Scientist: The target is a DUF892 family protein, with this sequence: MAKDTLRDLYIEQVQDMHSACIQSHGMTRRLADAATAQDLKAALIDGVKGIERGRDTMDQLARAQGADATGEHCKGMEGLVAEAQDDVFNTEFHDDDVRDAAIIAQYQRMAHYAISGYGTIRAFAERLGLEAERDAAQECLDKSYDGDKRFTEIAQRHVNRDAA

The starting minibinder is: MTIKELKEKIEELAEKYKNDAKKLVEELKKIDSGGKIGVKSANYDGRHNTAFVMYKVTKSEDTGEKYRVLLWLYADGESDVHVFRVR

A model of the two together, with the target as the first chain:
Amino acid sequence: MAKDTLRDLYIEQVQDMHSACIQSHGMTRRLADAATAQDLKAALIDGVKGIERGRDTMDQLARAQGADATGEHCKGMEGLVAEAQDDVFNTEFHDDDVRDAAIIAQYQRMAHYAISGYGTIRAFAERLGLEAERDAAQECLDKSYDGDKRFTEIAQRHVNRDAA
Amino acid sequence: MTIKELKEKIEELAEKYKNDAKKLVEELKKIDSGGKIGVKSANYDGRHNTAFVMYKVTKSEDTGEKYRVLLWLYADGESDVHVFRVR
Repeated sequence: MAKDTLRDLYIEQVQDMHSACIQSHGMTRRLADAATAQDLKAALIDGVKGIERGRDTMDQLARAQGADATGEHCKGMEGLVAEAQDDVFNTEFHDDDVRDAAIIAQYQRMAHYAISGYGTIRAFAERLGLEAERDAAQECLDKSYDGDKRFTEIAQRHVNRDAA
Repeated sequence: MTIKELKEKIEELAEKYKNDAKKLVEELKKIDSGGKIGVKSANYDGRHNTAFVMYKVTKSEDTGEKYRVLLWLYADGESDVHVFRVR
């Protein structure tokens, strides 16, 4: 696509992030099924719901610009999903706690991709004077930070448990 | 095969094999249509009955466009099929 304006770039980023949400949604559901620790499994299920809300927000932002949310495929998240597949499902684990650690690592990489994407979209919306859209992207960003913090705490609990 | 026909075929197989991720992936791999539609990745977890298949469509018969088509199968037998245009 020719990118003649900041609005064109903004729309592309919204479409890209919509695709990223769809892909991370599917992988996070699979990670939730594979997780052993109940606190991790519950956090992943809540993560799925958070991704669904972000997906719906990106759909709304695209529609506000008259664009089809499915107009881009996110190659960045495609790569992250492939890595999660390899490191969690295509790797042999003899210890459920180690597989859970791999799951946390892969989820957090996908979550930080979303943090970057929402931050970019927020910044572009602000420069374009799209105040309602900026605020919607900010909410997605804030929720993503909250979710990531929860996973860091879970990882720390698992380390402390093993150290005891 | 059109994008609509591909999506419908995937959905039919996902329903038929919703409790057998291995068999679903085996059948989905058969949808390779002469270089226009190819499986980019195909993965399953038989322990949890989950699967993920991604198709690369290099030139659809109906639009001439490129696509990614994704299939997810989940532990409860639910599935999602998504179509994205590739620019």

Colleague: All the structures and binding effects we discuss are computed, and none is measured.

Scientist: The first step is His48Lys, in a binder loop. What happens?

Colleague: It is predicted to impair binding. Histidine rests against target Asp33 and Ala34, whereas lysine only hydrogen-bonds to the Asp33 backbone. Binder Phe52 also loses contact with target Val81, so the lost packing may outweigh the new bond.

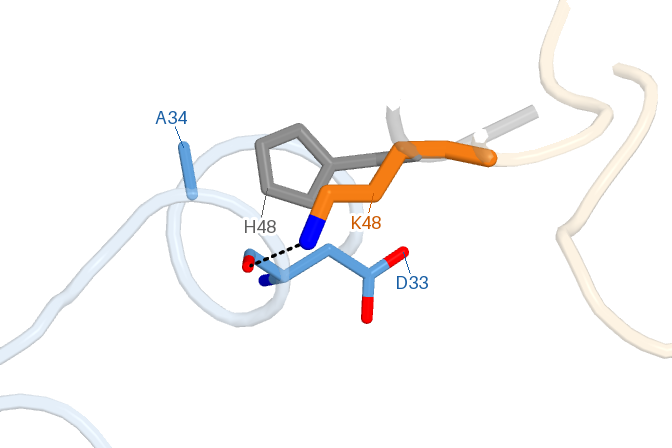
His48Lys beside target Asp33 and Ala34, with the old side chain gray, the new one orange and target residues blue. These views use one predicted model apiece and draw its polar contacts as dashes; the text follows the consensus of the predictions, so the two can differ.

Scientist: What about Met54Ile, on the binder's second strand?

Colleague: It ranks about the same. Both side chains lie against target Glu78, which suggests that a flexible or a branched hydrophobic group can serve here. The starting design remains the incumbent, the best so far and the basis for the next step.

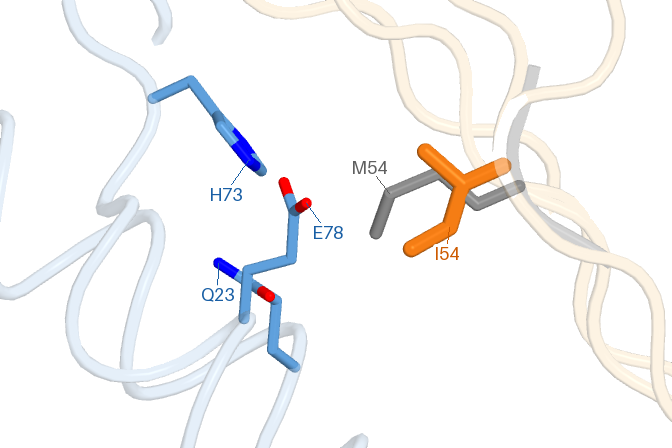
Met54Ile with target Gln23, His73 and Glu78.

Scientist: How does Trp72Glu fare on the third strand?

Colleague: Predicted affinity is lower. Tryptophan covers a helical patch of the target formed by Gln23, Gly26, Met27 and Arg30, while glutamate reaches only Gly26. Glycine's lack of a side chain leaves room for a broad ring, and a small charged group probably fills that space poorly.

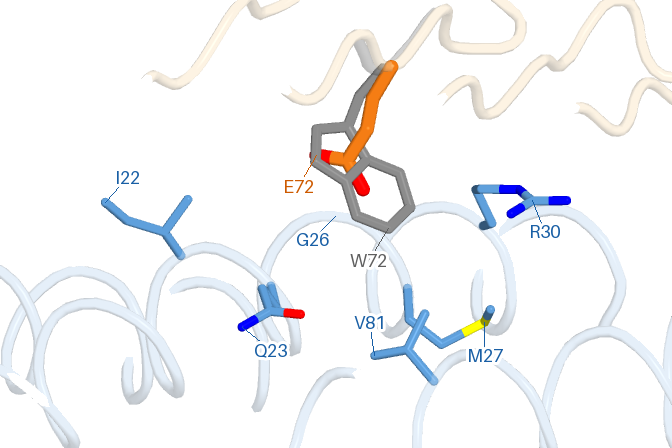
Trp72Glu facing target Gln23, Gly26, Met27 and Arg30.

Scientist: And the charge reversal Asp32Lys, in a binder loop?

Colleague: It is computed to be unfavorable. Neither residue touches the target consistently, so direct contacts don't explain this. Elsewhere, binder Arg87 comes near the like-charged target Lys3, and binder Phe52 leaves target Val81, so the effect may be indirect.

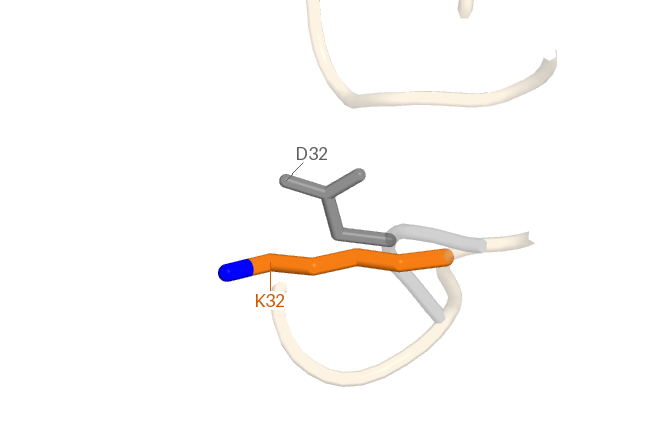
Asp32Lys, with no target residue near enough to draw.

Scientist: What does Ala51Gln do on the second strand?

Colleague: It ranks far worse. Alanine only grazes target Arg30, yet with glutamine the binder cannot be placed reliably. Perhaps the longer polar side chain doesn't fit, but there are no dependable contacts to confirm that.

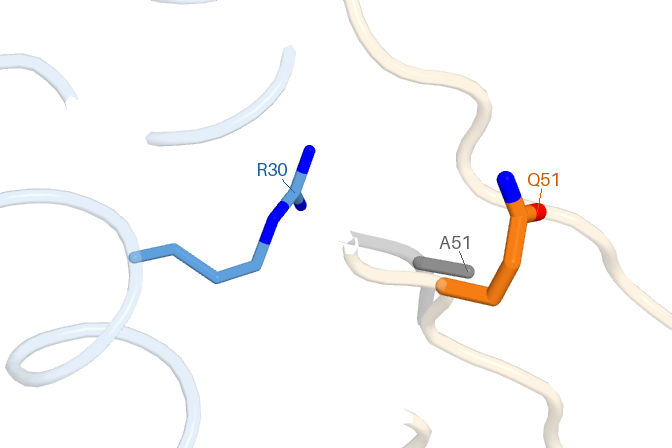
Ala51Gln near target Arg30.

Scientist: How about Asp76Trp, in the loop after the third strand?

Colleague: Predicted affinity is much lower. The aspartate sits just within reach of target Arg29, and the tryptophan variant has no trustworthy docking arrangement. A small acid plausibly suits the neighborhood of that arginine better than a bulky ring.

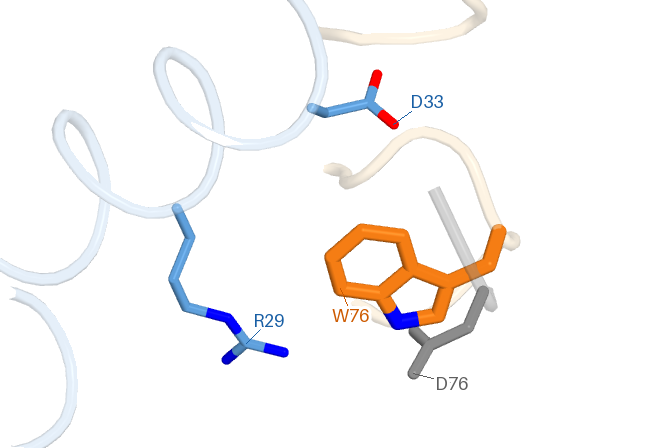
Asp76Trp with target Arg29 and Asp33.

Scientist: Back at binder position 48, what comes of His48Asn?

Colleague: It is predicted to improve binding, and this design becomes the incumbent. Asparagine stays against target Asp33 and gives up Ala34. A compact amide may sit more comfortably in this loop, though no new contact accounts for the gain.

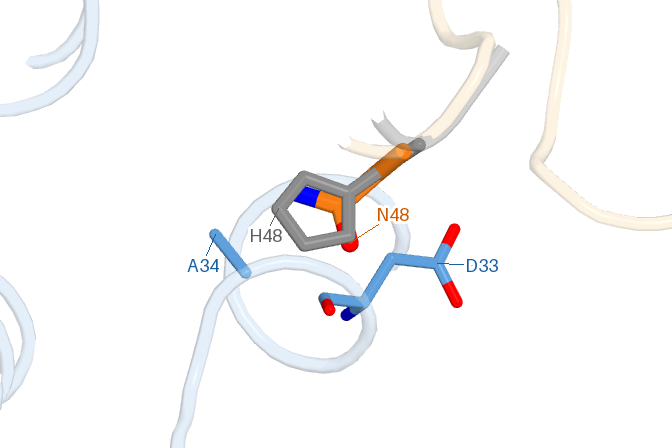
His48Asn beside target Asp33 and Ala34.

Scientist: What follows from Lys40Tyr, on the first strand?

Colleague: Predicted affinity is essentially unchanged. Lysine forms a salt bridge with target Glu78, while tyrosine hydrogen-bonds to it and packs against it. One kind of interaction seems to compensate for the other, and the incumbent keeps its lysine.

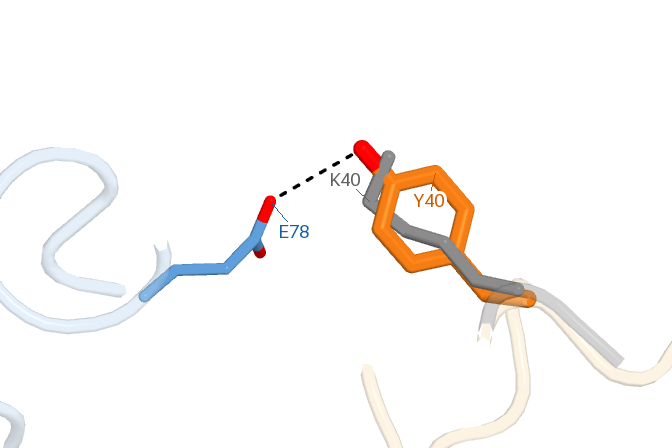
Lys40Tyr next to target Glu78.

Scientist: How does Trp72Leu compare with the incumbent?

Colleague: It is far inferior by the score. Without the ring that spans the target helix from Gln23 to Arg30, no convincing placement emerges. Leucine is hydrophobic too, so that property alone appears insufficient, and a flat shape may matter.

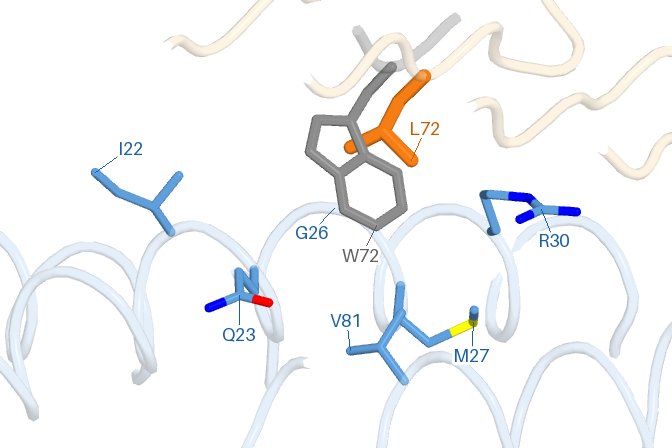
Trp72Leu with target Gln23, Gly26, Met27 and Arg30.

Scientist: And Asn48Glu in the binder loop?

Colleague: It is computed to be roughly neutral, so asparagine stays. Both residues lean on target Asp33. Placing an acid beside an acid brings no evident penalty, which suggests that simple charge matching doesn't govern this position, especially given the earlier result with lysine.

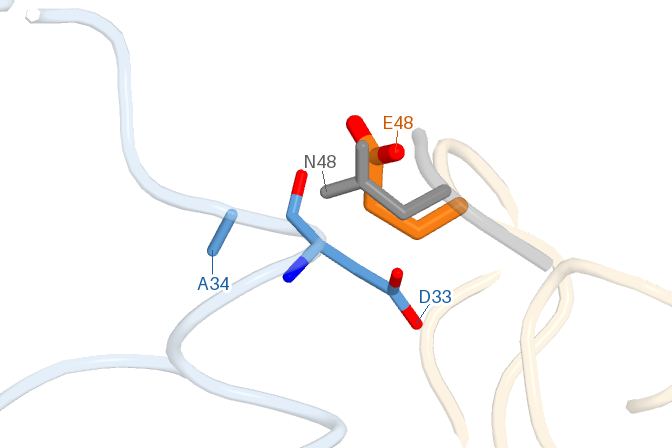
Asn48Glu beside target Asp33 and Ala34.

Scientist: What is the effect of Trp72Gln?

Colleague: It is predicted to impair binding severely. The binder docks differently, with the glutamine hydrogen-bonding to target Thr57 and Gln60 instead of covering the patch around Gly26. I infer that the ring helps hold the original arrangement, and that these new bonds are a poor substitute.

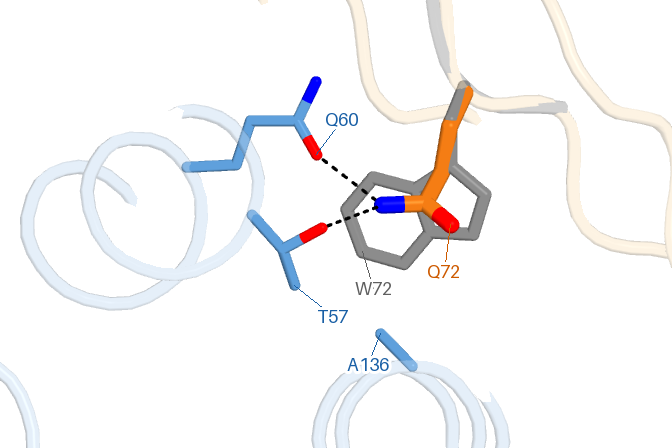
Trp72Gln, with the old binder overlaid on the new pose, near target Thr57, Gln60 and Ala136.

Scientist: Further along the third strand, what about Tyr74Asp?

Colleague: That ranks worse. Tyrosine lies over target Gly26 and Arg29. Aspartate gains a salt bridge with Arg29 but no longer reaches Gly26, and binder Asp45 and Arg47 lose their respective contacts with target Phe89 and Asp96. Covering the helix appears to be worth more than the added charge pair.

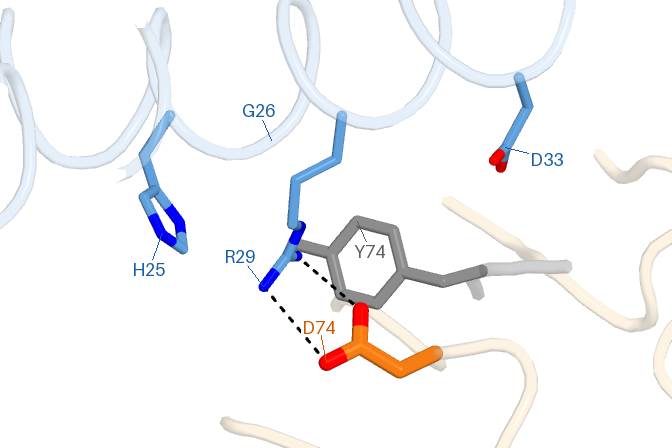
Tyr74Asp with target His25, Gly26, Arg29 and Asp33.

Scientist: How does Thr50Trp turn out on the second strand?

Colleague: It is inferior by the score. Threonine hydrogen-bonds to target Arg30 and nestles against both Arg30 and Asp33, while tryptophan retains only the packing on Arg30. Binder Asp45 and Arg47 again lose their partners, possibly because the large ring pushes this region away.

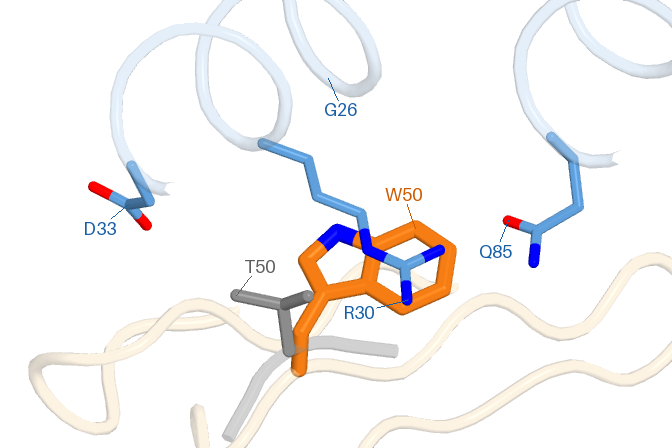
Thr50Trp among target Gly26, Arg30, Asp33 and Gln85.

Scientist: What does the prediction say for Trp72Phe?

Colleague: Predicted affinity is higher, and the mutation joins Asn48 in the incumbent. Phenylalanine still covers target Gly26, Met27 and Arg30, though not Gln23 in this model. Hydrogen bonds also appear from binder Ser41 to target Gln85, and from binder Asn43 to target Arg30 and Asn90. The smaller ring may let the sheet settle while preserving the aromatic face that glutamate, leucine and glutamine lack.

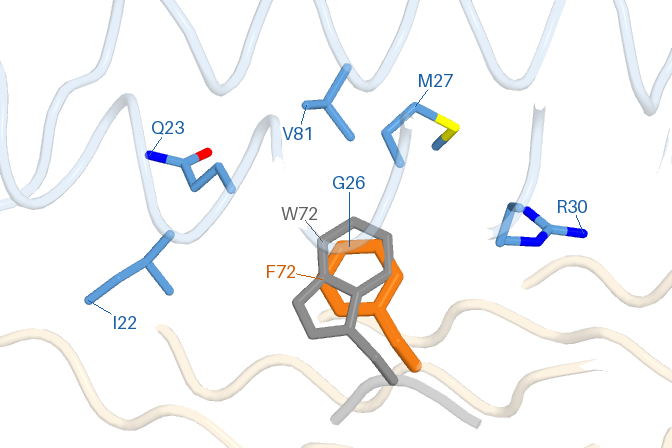
Trp72Phe facing target Gln23, Gly26, Met27 and Arg30.

Scientist: On that incumbent, what does Thr50Phe do?

Colleague: It is computed to be strongly unfavorable. Like tryptophan, phenylalanine touches target Arg30 but loses the hydrogen bond to it and the contact with Asp33. The binder's first strand also sheds interactions with target Gln85, Phe89 and Asn90. A ring seems ill suited to this polar spot.

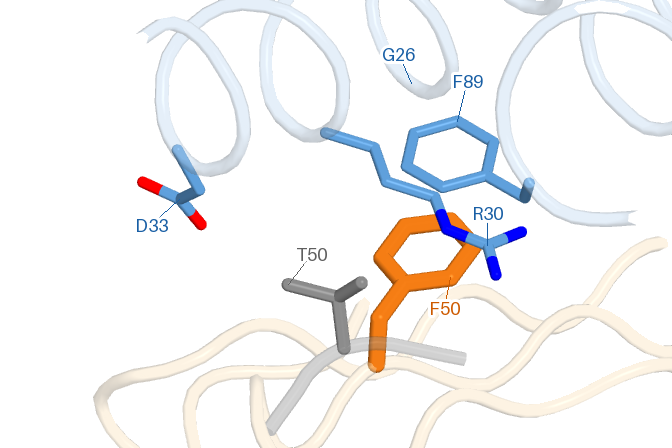
Thr50Phe among target Gly26, Arg30, Asp33 and Phe89.

Scientist: And Thr50Asn at the same position?

Colleague: It ranks much worse. Asparagine keeps the hydrogen bond to target Arg30, so that bond alone isn't enough. The contact with target Asp33 disappears, and binder Asn43 and Phe52 disengage from Arg30. Every replacement tried here loses Asp33, which suggests that threonine's short, branched shape matters for engaging both target residues.

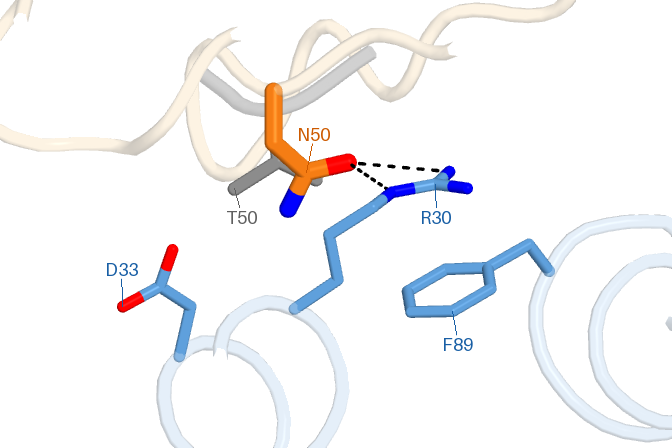
Thr50Asn with target Arg30, Asp33 and Phe89.

Scientist: What happens with Arg47Trp, in the loop between the first two strands?

Colleague: The mutation is predicted to impair binding. Arginine forms a salt bridge with target Asp96, although it also lies near the positive target Arg99. Tryptophan makes no lasting contact, and binder Asp45 loses its own salt bridge with Arg99. Those attractions probably count for more than relief from the repulsion.

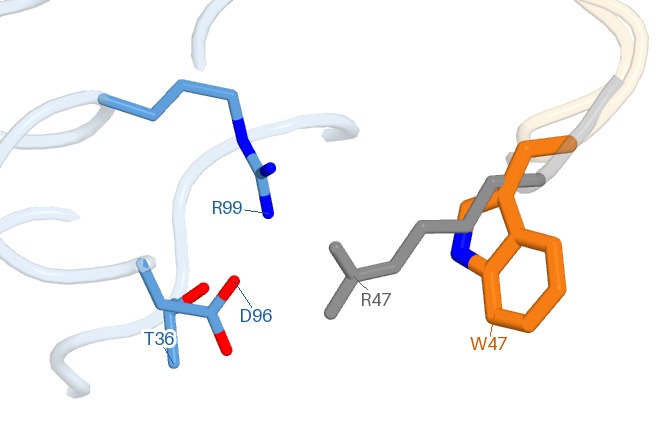
Arg47Trp near target Thr36, Asp96 and Arg99.

Scientist: How does Phe84Glu fare on the fourth strand?

Colleague: It is superior by the score and enters the incumbent. Phenylalanine rests on target Ser19, Ile22, Gln23 and His73. Glutamate keeps only Ser19 and His73 but hydrogen-bonds to both, and neighboring binder Arg85 regains a backbone hydrogen bond with target Thr70. The hydrogen bonds from binder Ser41 and Asn43 are lost, so the better match to these polar partners apparently more than compensates.

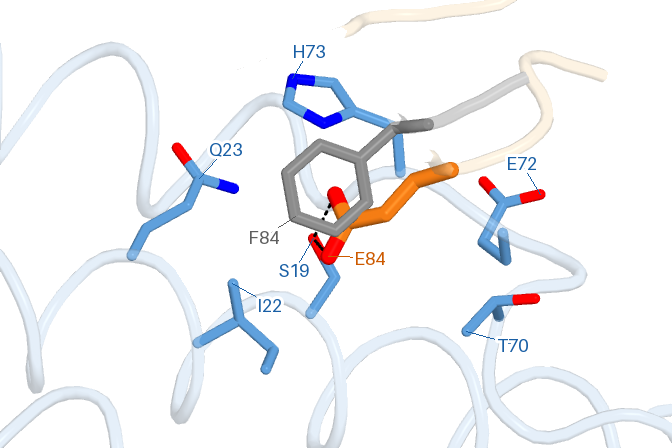
Phe84Glu with target Ser19, Ile22, Gln23, Thr70 and His73.

Scientist: Which design is best overall?

Colleague: The one carrying His48Asn, Trp72Phe and Phe84Glu. It ranks far better than the start, and its interface is predicted with confidence. Its sequence is: MTIKELKEKIEELAEKYKNDAKKLVEELKKIDSGGKIGVKSANYDGRNNTAFVMYKVTKSEDTGEKYRVLLFLYADGESDVHVERVR

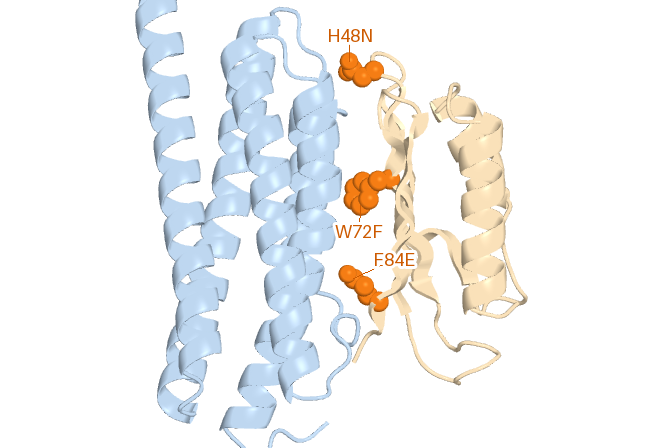
The final complex, with the target pale blue, the binder pale orange and the side chains that differ from the start as orange spheres.

Scientist: So what does this target want from a binder?

Colleague: The predictions favor a sheet that lays aromatic rings over the target helix around Gly26, Arg29 and Arg30. At binder position 72, phenylalanine does best, followed by tryptophan, and at 74 tyrosine is preferred to aspartate. Binder position 50 favors threonine, which engages target Arg30 and Asp33 together.

Around that center, they favor polar partners: binder Glu84 for target Ser19 and His73, binder Arg47 for target Asp96, and asparagine or glutamate at binder position 48. The model also pairs binder Arg68 with target Glu78, and the backbone of binder Arg85 with target Thr70 and His73, though no mutation tests those positions. Binder positions 40 and 54 tolerate tyrosine and isoleucine, respectively.

In the binder, the predictions argue against nonaromatic residues at 72, rings or asparagine at 50, tryptophan at 47 and lysine at 48. They also disfavor lysine at 32, glutamine at 51 and tryptophan at 76, so a position with little or no target contact is not necessarily free to change.